Biochemist: The target is cysteine-rich DPF motif domain-containing protein 1 from Percomorphaceae: MEESTTENPPKTFTCRLCGFSTAFTYYGQKPPNTRAIVLLEECFVTRDPFSPDKEKFLVLGSTCSLCKTCVCVGSDCSLFYTKRFCMQCVGKHLDQFPHQIQAELAKKSPKAAAL

The starting binder is a nanobody: EVQLVESGGGLVQPGGSLTLSCAASGFTFSKYYMAWYRQAPGKKRELVAGILPIGVPSYADSVKGRFTISRDNAKNSVYLQMNSLRAEDTAVYYCAAALLTSSYEPGKIYWGQGTLVTVSS

The predicted pose of the binder on its target:
Amino acid sequence: MEESTTENPPKTFTCRLCGFSTAFTYYGQKPPNTRAIVLLEECFVTRDPFSPDKEKFLVLGSTCSLCKTCVCVGSDCSLFYTKRFCMQCVGKHLDQFPHQIQAELAKKSPKAAAL
Amino acid sequence: EVQLVESGGGLVQPGGSLTLSCAASGFTFSKYYMAWYRQAPGKKRELVAGILPIGVPSYADSVKGRFTISRDNAKNSVYLQMNSLRAEDTAVYYCAAALLTSSYEPGKIYWGQGTLVTVSS
């Protein structure tokens, strides 16, 4: 990561939808120090602070497969269905998702009414 | 000063339920990854469950489906709901906190004093 925007900058993940911001260790599909595990997509990951110095990592989020917005794994911000989609894109393309997913998202609509 | 204070431990029958609580102070709780560990006599301390600042949980295989971790960022508290308890769940349970970092080096972990859970047969 030495060739990023600044020499040795803090690696900060920020969710564009909820504002969750935290440090991350690696971005990609093959986190270092893991067995031959390949993530389903490129993700922002951090070392699991509660694991010994081994193969554990935590997935923080990734980019939306449609609009490329950086979003966290929280269910209010993104949905993983074969790929990760931000909730804004899910809303725009709701009819293209399975009816089970549409039904689950409809259950969440009343939560947003108070905001 | 960081403080993690566990409560809710006690004696419970097999198949029973118990809720552990951990009250945190001395740091920005909403930024910290929180966890429950346990340590049975003669065994190493092991991770039971963790929960990201945004509320996404994870669990050890041995407790999946029986334990639920949660957090309330407004109350600076993390909880462990333990259901279907078994003799092998007997241990001292510890609350733990760590800030997520960019480093691959082990970060600092803050620990509570522990609360004893005994599942009697």

Numbering each chain sequentially, without an antibody scheme, where do they meet?

Structural biologist: Every structure and outcome here is a computed prediction, not a measurement. Target F50 is surrounded by binder Y33, A35, Y37, L47, A96, A98 and I109. The binder's CDR2 covers a hydrophobic patch of target F20, C72 and V73, while CDR3 reaches target residues including K11, T25, T46, R47 and P49.

Biochemist: What does I54V/S103Y do to the binder?

Structural biologist: I54 in CDR2 rests on target F20 and C72, and S103 in CDR3 grazes target T25 and R47. The mutant underperforms badly in silico, with no reliable binding pose. Valine may cover the patch less well, or tyrosine may crowd its neighbours.

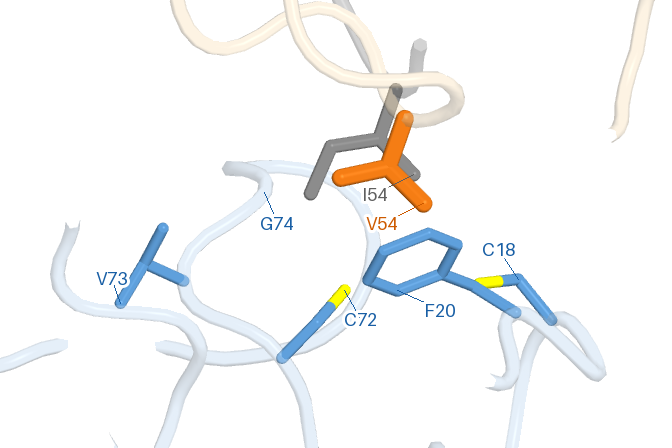
Binder I54V near target F20, C72 and V73, with the old side chain gray, the new one orange and target residues blue. Throughout, dashed lines are the polar contacts of just the one model drawn; the discussion ignores those that don't recur across predictions.

Biochemist: And I54Y/A96W?

Structural biologist: I54 lies on that same patch, and A96 in CDR3 touches target F50. The pair is predicted to be very harmful, and no convincing complex emerges. Tryptophan could fill the space F50 needs, though the tyrosine may also fit poorly.

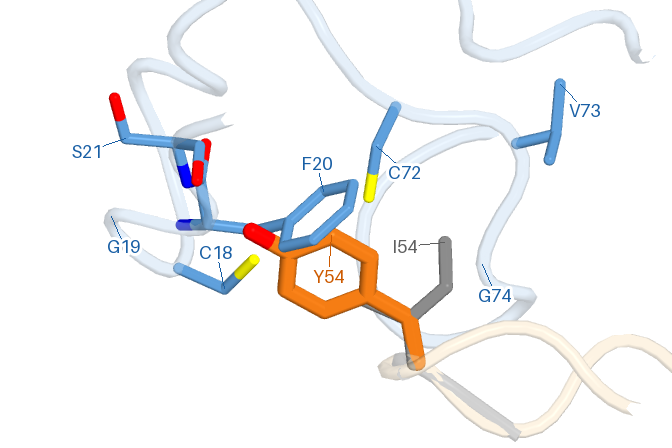
Binder I54Y, overlaid on the earlier pose, near target F20, C72 and V73.

Biochemist: How about K31R/S58E?

Structural biologist: Neither K31 in CDR1 nor S58 in CDR2 consistently touches the target. This mutant falls far short of the start in silico and cannot be placed reliably. Position 58 lies near target D48, so glutamate may bring two negative charges together.

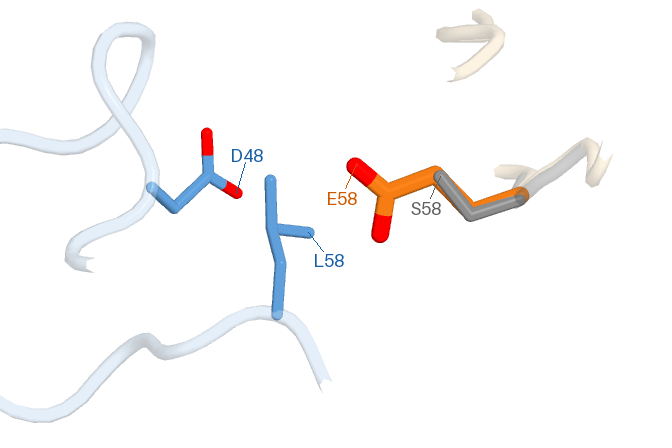
Binder S58E, overlaid on the earlier pose, beside target D48 and L58.

Biochemist: What about A97E/L100I in CDR3?

Structural biologist: A97 brushes target F50, while L100 sits against target T46 and P49. The edits are predicted to be strongly harmful, leaving the pose uncertain. Burying a charge could be costly, as could isoleucine's branching next to the backbone.

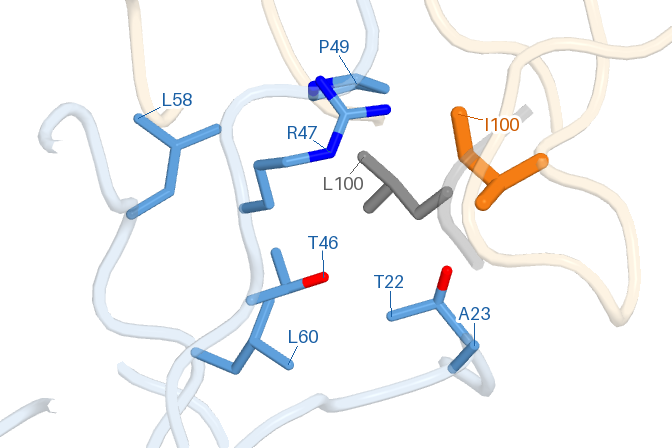
Binder L100I among target T22, A23, T46 and P49.

Biochemist: How does T101I/I109A fare?

Structural biologist: In CDR3, T101 hydrogen-bonds through its backbone to target T46, and I109 flanks target F50. The mutant underperforms severely in silico and has no dependable pose. Alanine probably strips hydrophobic cover from F50, but the two effects cannot be separated.

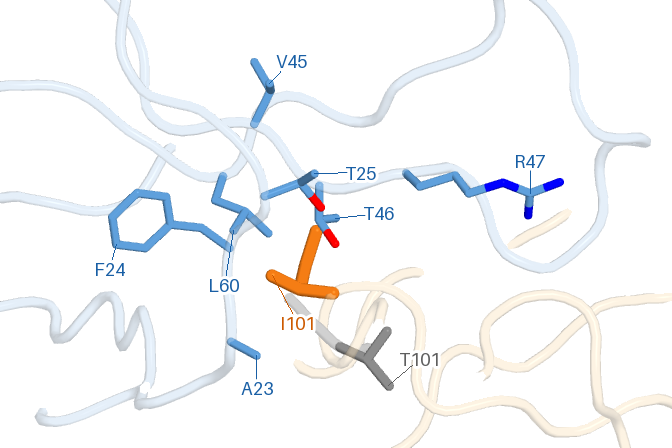
Binder T101I, overlaid on the earlier pose, near target T25, T46 and R47.

Biochemist: And S58R/P106E?

Structural biologist: S58 has no regular partner, and P106 in CDR3 only skims target R47. This pair outperforms the start in silico and becomes the current lead. R58 forms a salt bridge with target D48, while E106 still just skims R47. Charge pairing is the likely gain, although neither edit appears alone.

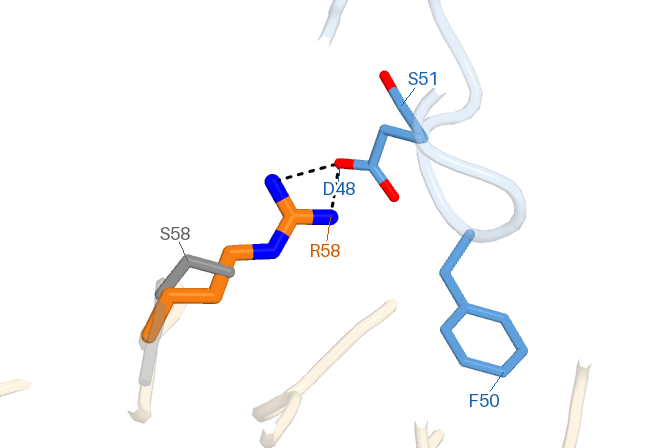
Binder S58R beside target D48, F50 and S51.

Biochemist: On that background, what does R58Y/A98L do?

Structural biologist: R58 pairs with target D48, and A98 in CDR3 nestles against target P49 and F50. The change is predicted to be very harmful, and no trustworthy pose results. Tyrosine cannot supply the positive charge, and leucine may be too large for alanine's space.

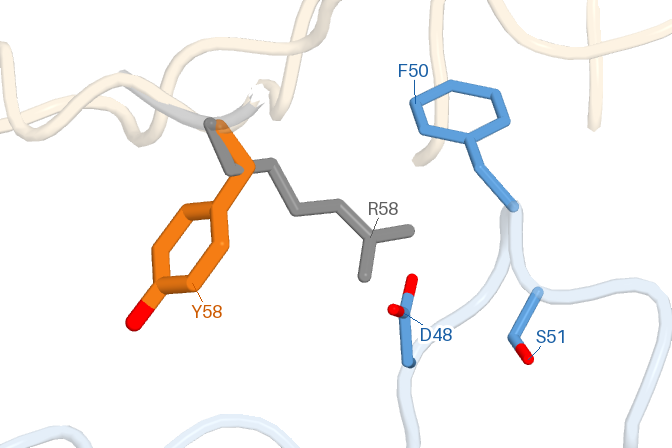
Binder R58Y, overlaid on the earlier pose, beside target D48, F50 and S51.

Biochemist: What about A97V/L100F?

Structural biologist: A97 lies at the edge of target F50, and L100 on target T46 and P49. In silico, the mutant greatly underperforms the current lead, and its placement is unclear. Both side chains stay hydrophobic but grow, which suggests a problem of shape.

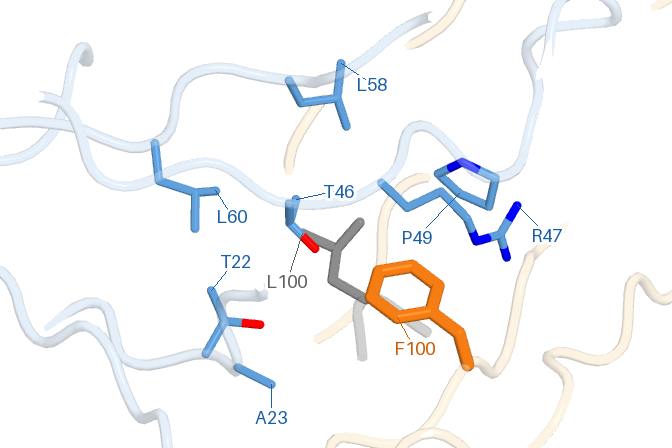
Binder L100F, overlaid on the earlier pose, near target T46, P49 and L60.

Biochemist: And Y104T/E105D, further along CDR3?

Structural biologist: Y104 leans on target T25 and P32 and hydrogen-bonds to the T25 backbone. The backbone of E105 bonds to target R47. The pair is predicted to be harmful. Neither new residue keeps a lasting contact, perhaps because threonine lacks the ring's reach and this stretch of loop loosens.

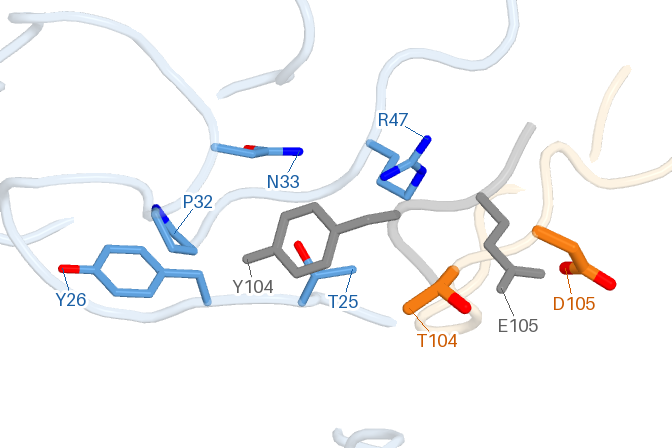
Binder Y104T/E105D near target T25, P32 and R47.

Biochemist: What happens with P53W/A96I?

Structural biologist: P53 in CDR2 meets target F20, and A96 meets target F50. The mutant underperforms by a wide margin in silico, with no credible pose. Two small residues become bulky ones, so crowding at either site is plausible.

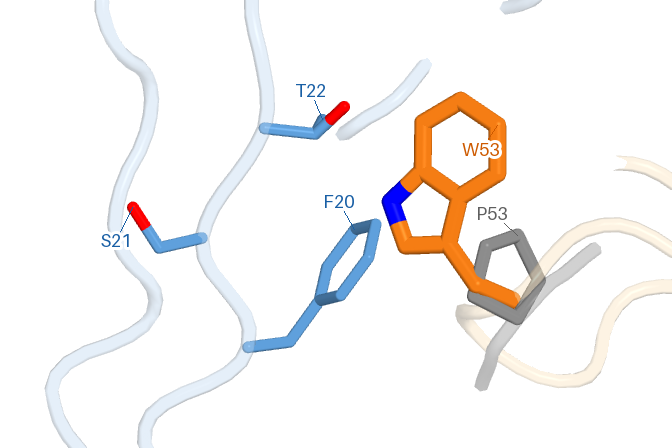
Binder P53W, overlaid on the earlier pose, beside target F20, S21 and T22.

Biochemist: How about M34W/I109L?

Structural biologist: M34 in CDR1 hardly reaches target F50, whereas I109 presses against it. These edits are predicted to be highly harmful, and the complex is left unresolved. Tryptophan might disturb binder Y33 and A35 on either side, or leucine might fit F50 less snugly.

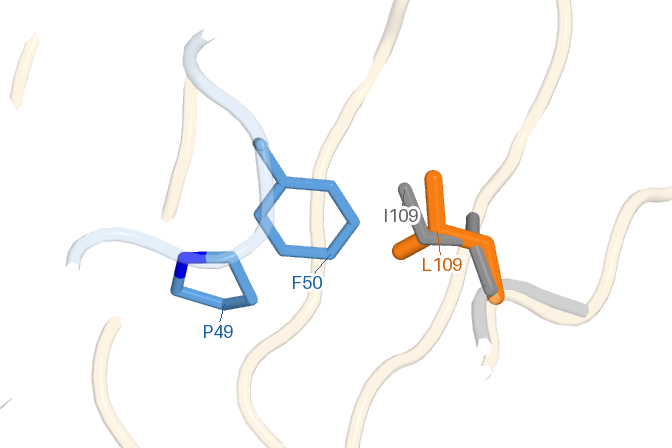
Binder I109L beside target P49 and F50.

Biochemist: And L100Y/Y104R?

Structural biologist: L100 covers target T46 and P49, and Y104 engages target T25 and P32. The mutant underperforms in silico. Y100 keeps leucine's partners, but R104 finds no stable one. The binder also shifts, losing A96's contact with target F50 and T101's backbone bond to target T46. Either edit could be moving the loop.

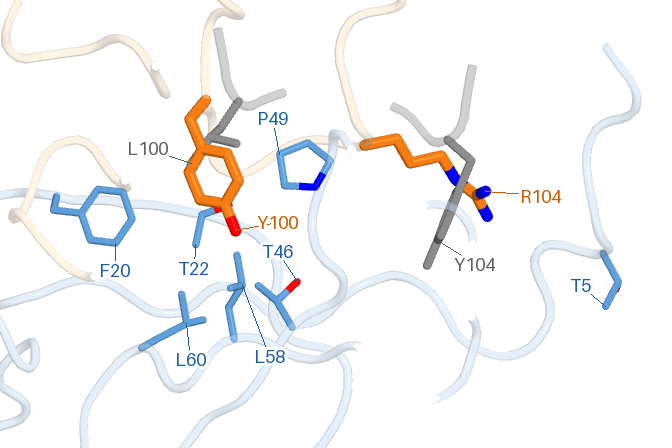
Binder L100Y/Y104R, with the old binder overlaid on the new pose, near target T22, T46 and P49.

Biochemist: What does R58N/L100H give?

Structural biologist: R58 bridges to target D48, and L100 contacts target T46 and P49. The combination is predicted to be severely harmful, with no clear pose. Asparagine removes the charge and histidine makes a hydrophobic contact more polar, so both may contribute.

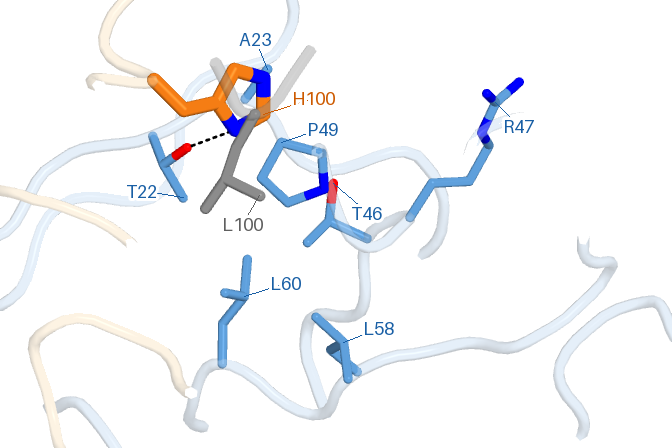
Binder L100H among target A23, T46, P49 and L58.

Biochemist: How does K31R/G107P fare?

Structural biologist: K31 has no consistent partner, and G107 in CDR3 just grazes target R47. The mutant greatly outperforms the current lead in silico and replaces it. R31 hydrogen-bonds to the backbone of target S21, and P107 rests on target P49. Binder Y33 gains packing and a hydrogen bond with target T22, and binder L52 now meets target L58. Meanwhile, T101 loses its bond to target T46, and Y104 stops packing against target T25 and P32.

Proline may stiffen CDR3 in a better-fitting shape. K31R also appears in the poorly performing pair with S58E, so it is no guarantee of a gain, and neither edit can take sole credit.

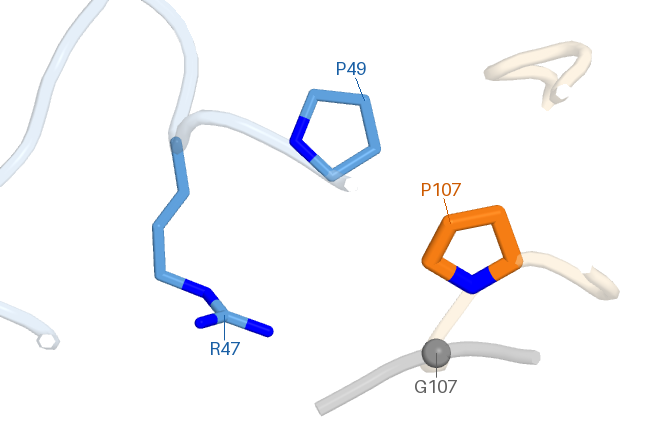
Binder G107P beside target R47 and P49.

Biochemist: From there, what about R58I/L100Y?

Structural biologist: R58 now lies against target D48 and L58 while keeping its salt bridge. L100 touches target T46 and P49 and shares a backbone hydrogen bond with target A23. The edits are predicted to be very harmful, and no reliable pose remains. Since Y100 can make contacts in an earlier mutant, I suspect the lost charge, though the background differs.

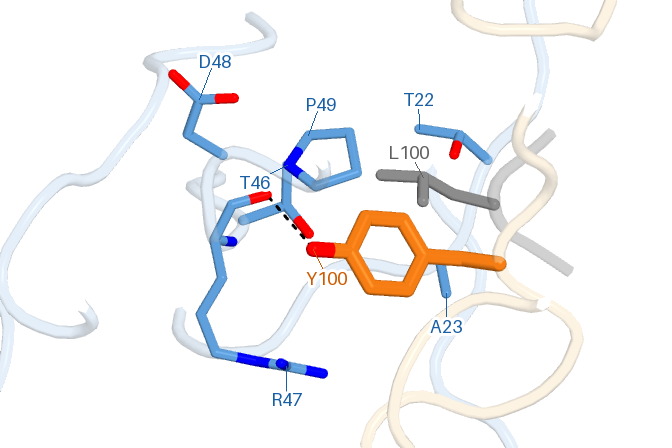
Binder L100Y near target A23, T46 and P49.

Biochemist: And L52I/L99S?

Structural biologist: L52 in CDR2 sits against target L58, while L99 in CDR3 has no regular target contact. The mutant underperforms sharply in silico. I52 scarcely reaches target L58, binder R58 loses its packing there too, and binder S103 no longer rests on target K11. Leucine's shape may matter at 52, and L99 may support the loop from within.

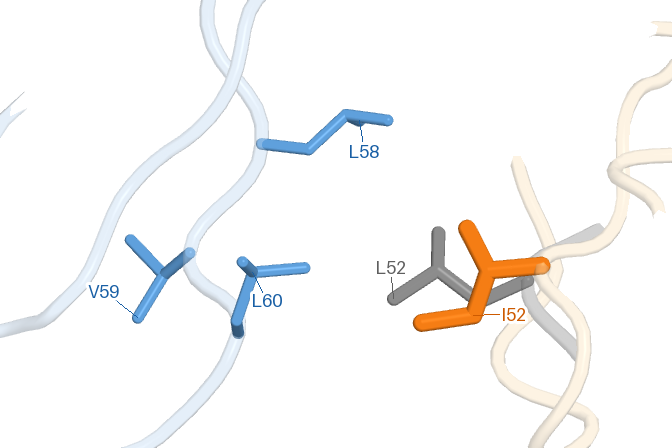
Binder L52I beside target L58, V59 and L60.

Biochemist: What does S102T/S103Y do?

Structural biologist: In the current lead, S102 brushes target A23, while S103 lies against target K11 and hydrogen-bonds to the backbones of target K11 and F24. The pair is predicted to be strongly harmful. T102 only skims target P10 and A23, and Y103 trades serine's bonds for contact with target N8. Binder Y104 loses its packing on N8 and its bond to the target P9 backbone, and binder I54 loses target V73. A small hydroxyl side chain probably fits against that backbone where a ring cannot.

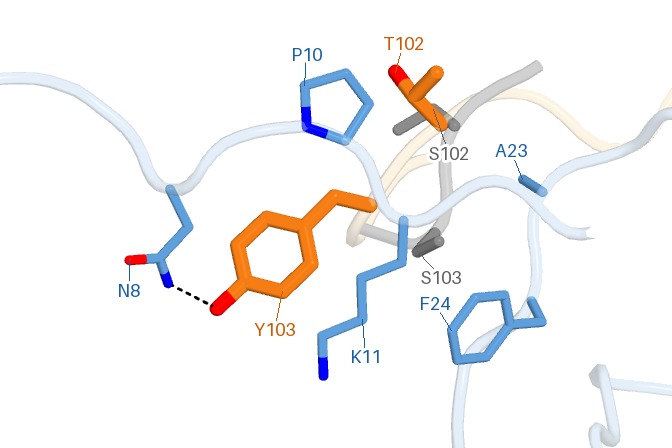
Binder S102T/S103Y near target N8, P10, K11, A23 and F24.

Biochemist: How about V56F/E106H?

Structural biologist: V56 in CDR2 lightly touches target V73, and E106 now forms a salt bridge with target R47. In silico the mutant underperforms heavily, without a dependable pose. Histidine gives up the negative charge, and phenylalanine may crowd the hydrophobic patch.

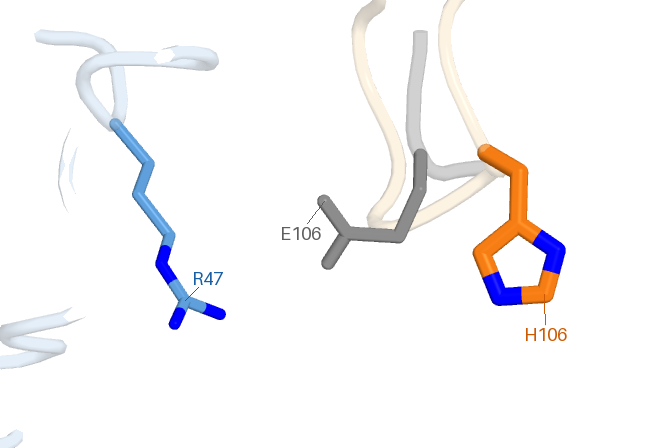
Binder E106H beside target R47.

Biochemist: And R58Y/E106S?

Structural biologist: R58 and E106 form salt bridges with target D48 and R47, respectively. Replacing them is predicted to be very harmful. Y58 hydrogen-bonds to D48 and still lies against it and target L58, but S106 hardly reaches R47. Binder I54 also loses target V73, A98 loses target P49, and L100 loses its backbone bond to target A23. Neutral polar groups seem a poor substitute for the two charges.

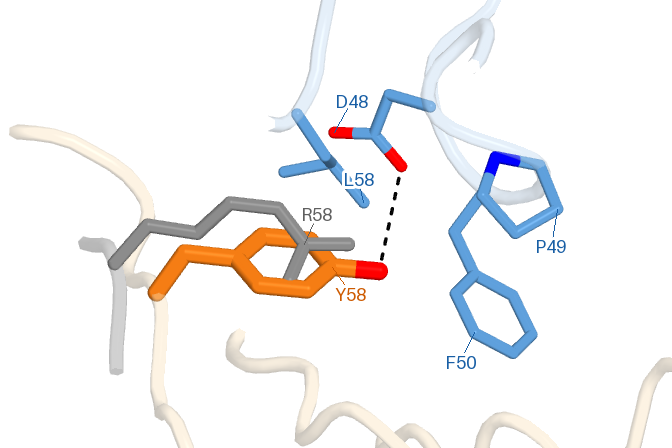
Binder R58Y among target D48, P49, F50 and L58.

Biochemist: Which design is best overall?

Structural biologist: The one carrying K31R/S58R/P106E/G107P, which far outperforms the start in silico and has a confidently predicted interface: EVQLVESGGGLVQPGGSLTLSCAASGFTFSRYYMAWYRQAPGKKRELVAGILPIGVPRYADSVKGRFTISRDNAKNSVYLQMNSLRAEDTAVYYCAAALLTSSYEEPKIYWGQGTLVTVSS

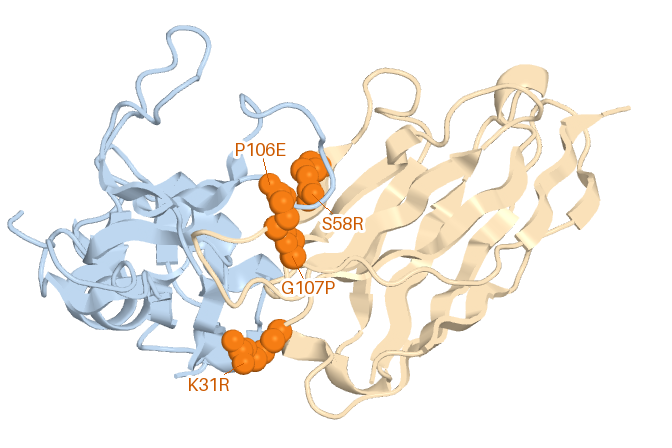
The whole final complex, with the target pale blue, the binder pale orange and the side chains that differ from the start as orange spheres.

Biochemist: What does this target want from a binder?

Structural biologist: The predictions favor a close-fitting pocket for target F50, built from the binder's aromatic Y33 and Y37, aliphatic L47 and I109, and small A35, A96 and A98. Around it, they favor compact hydrophobic binder residues: P53 and I54 on the target F20 patch, L52 on target L58, and L100 and P107 on target P49. They also favor complementary charges, with binder R58 facing target D48 and binder E106 facing target R47, and hydrogen bonds to the target backbone from R31, S103 and Y104.

Because the edits come in pairs, rules for single positions are inferences. Still, the predictions argue against adding bulk around target F50, reshaping the hydrophobic contacts, putting a ring at binder position 103 or removing the one at 104, and giving up either salt bridge.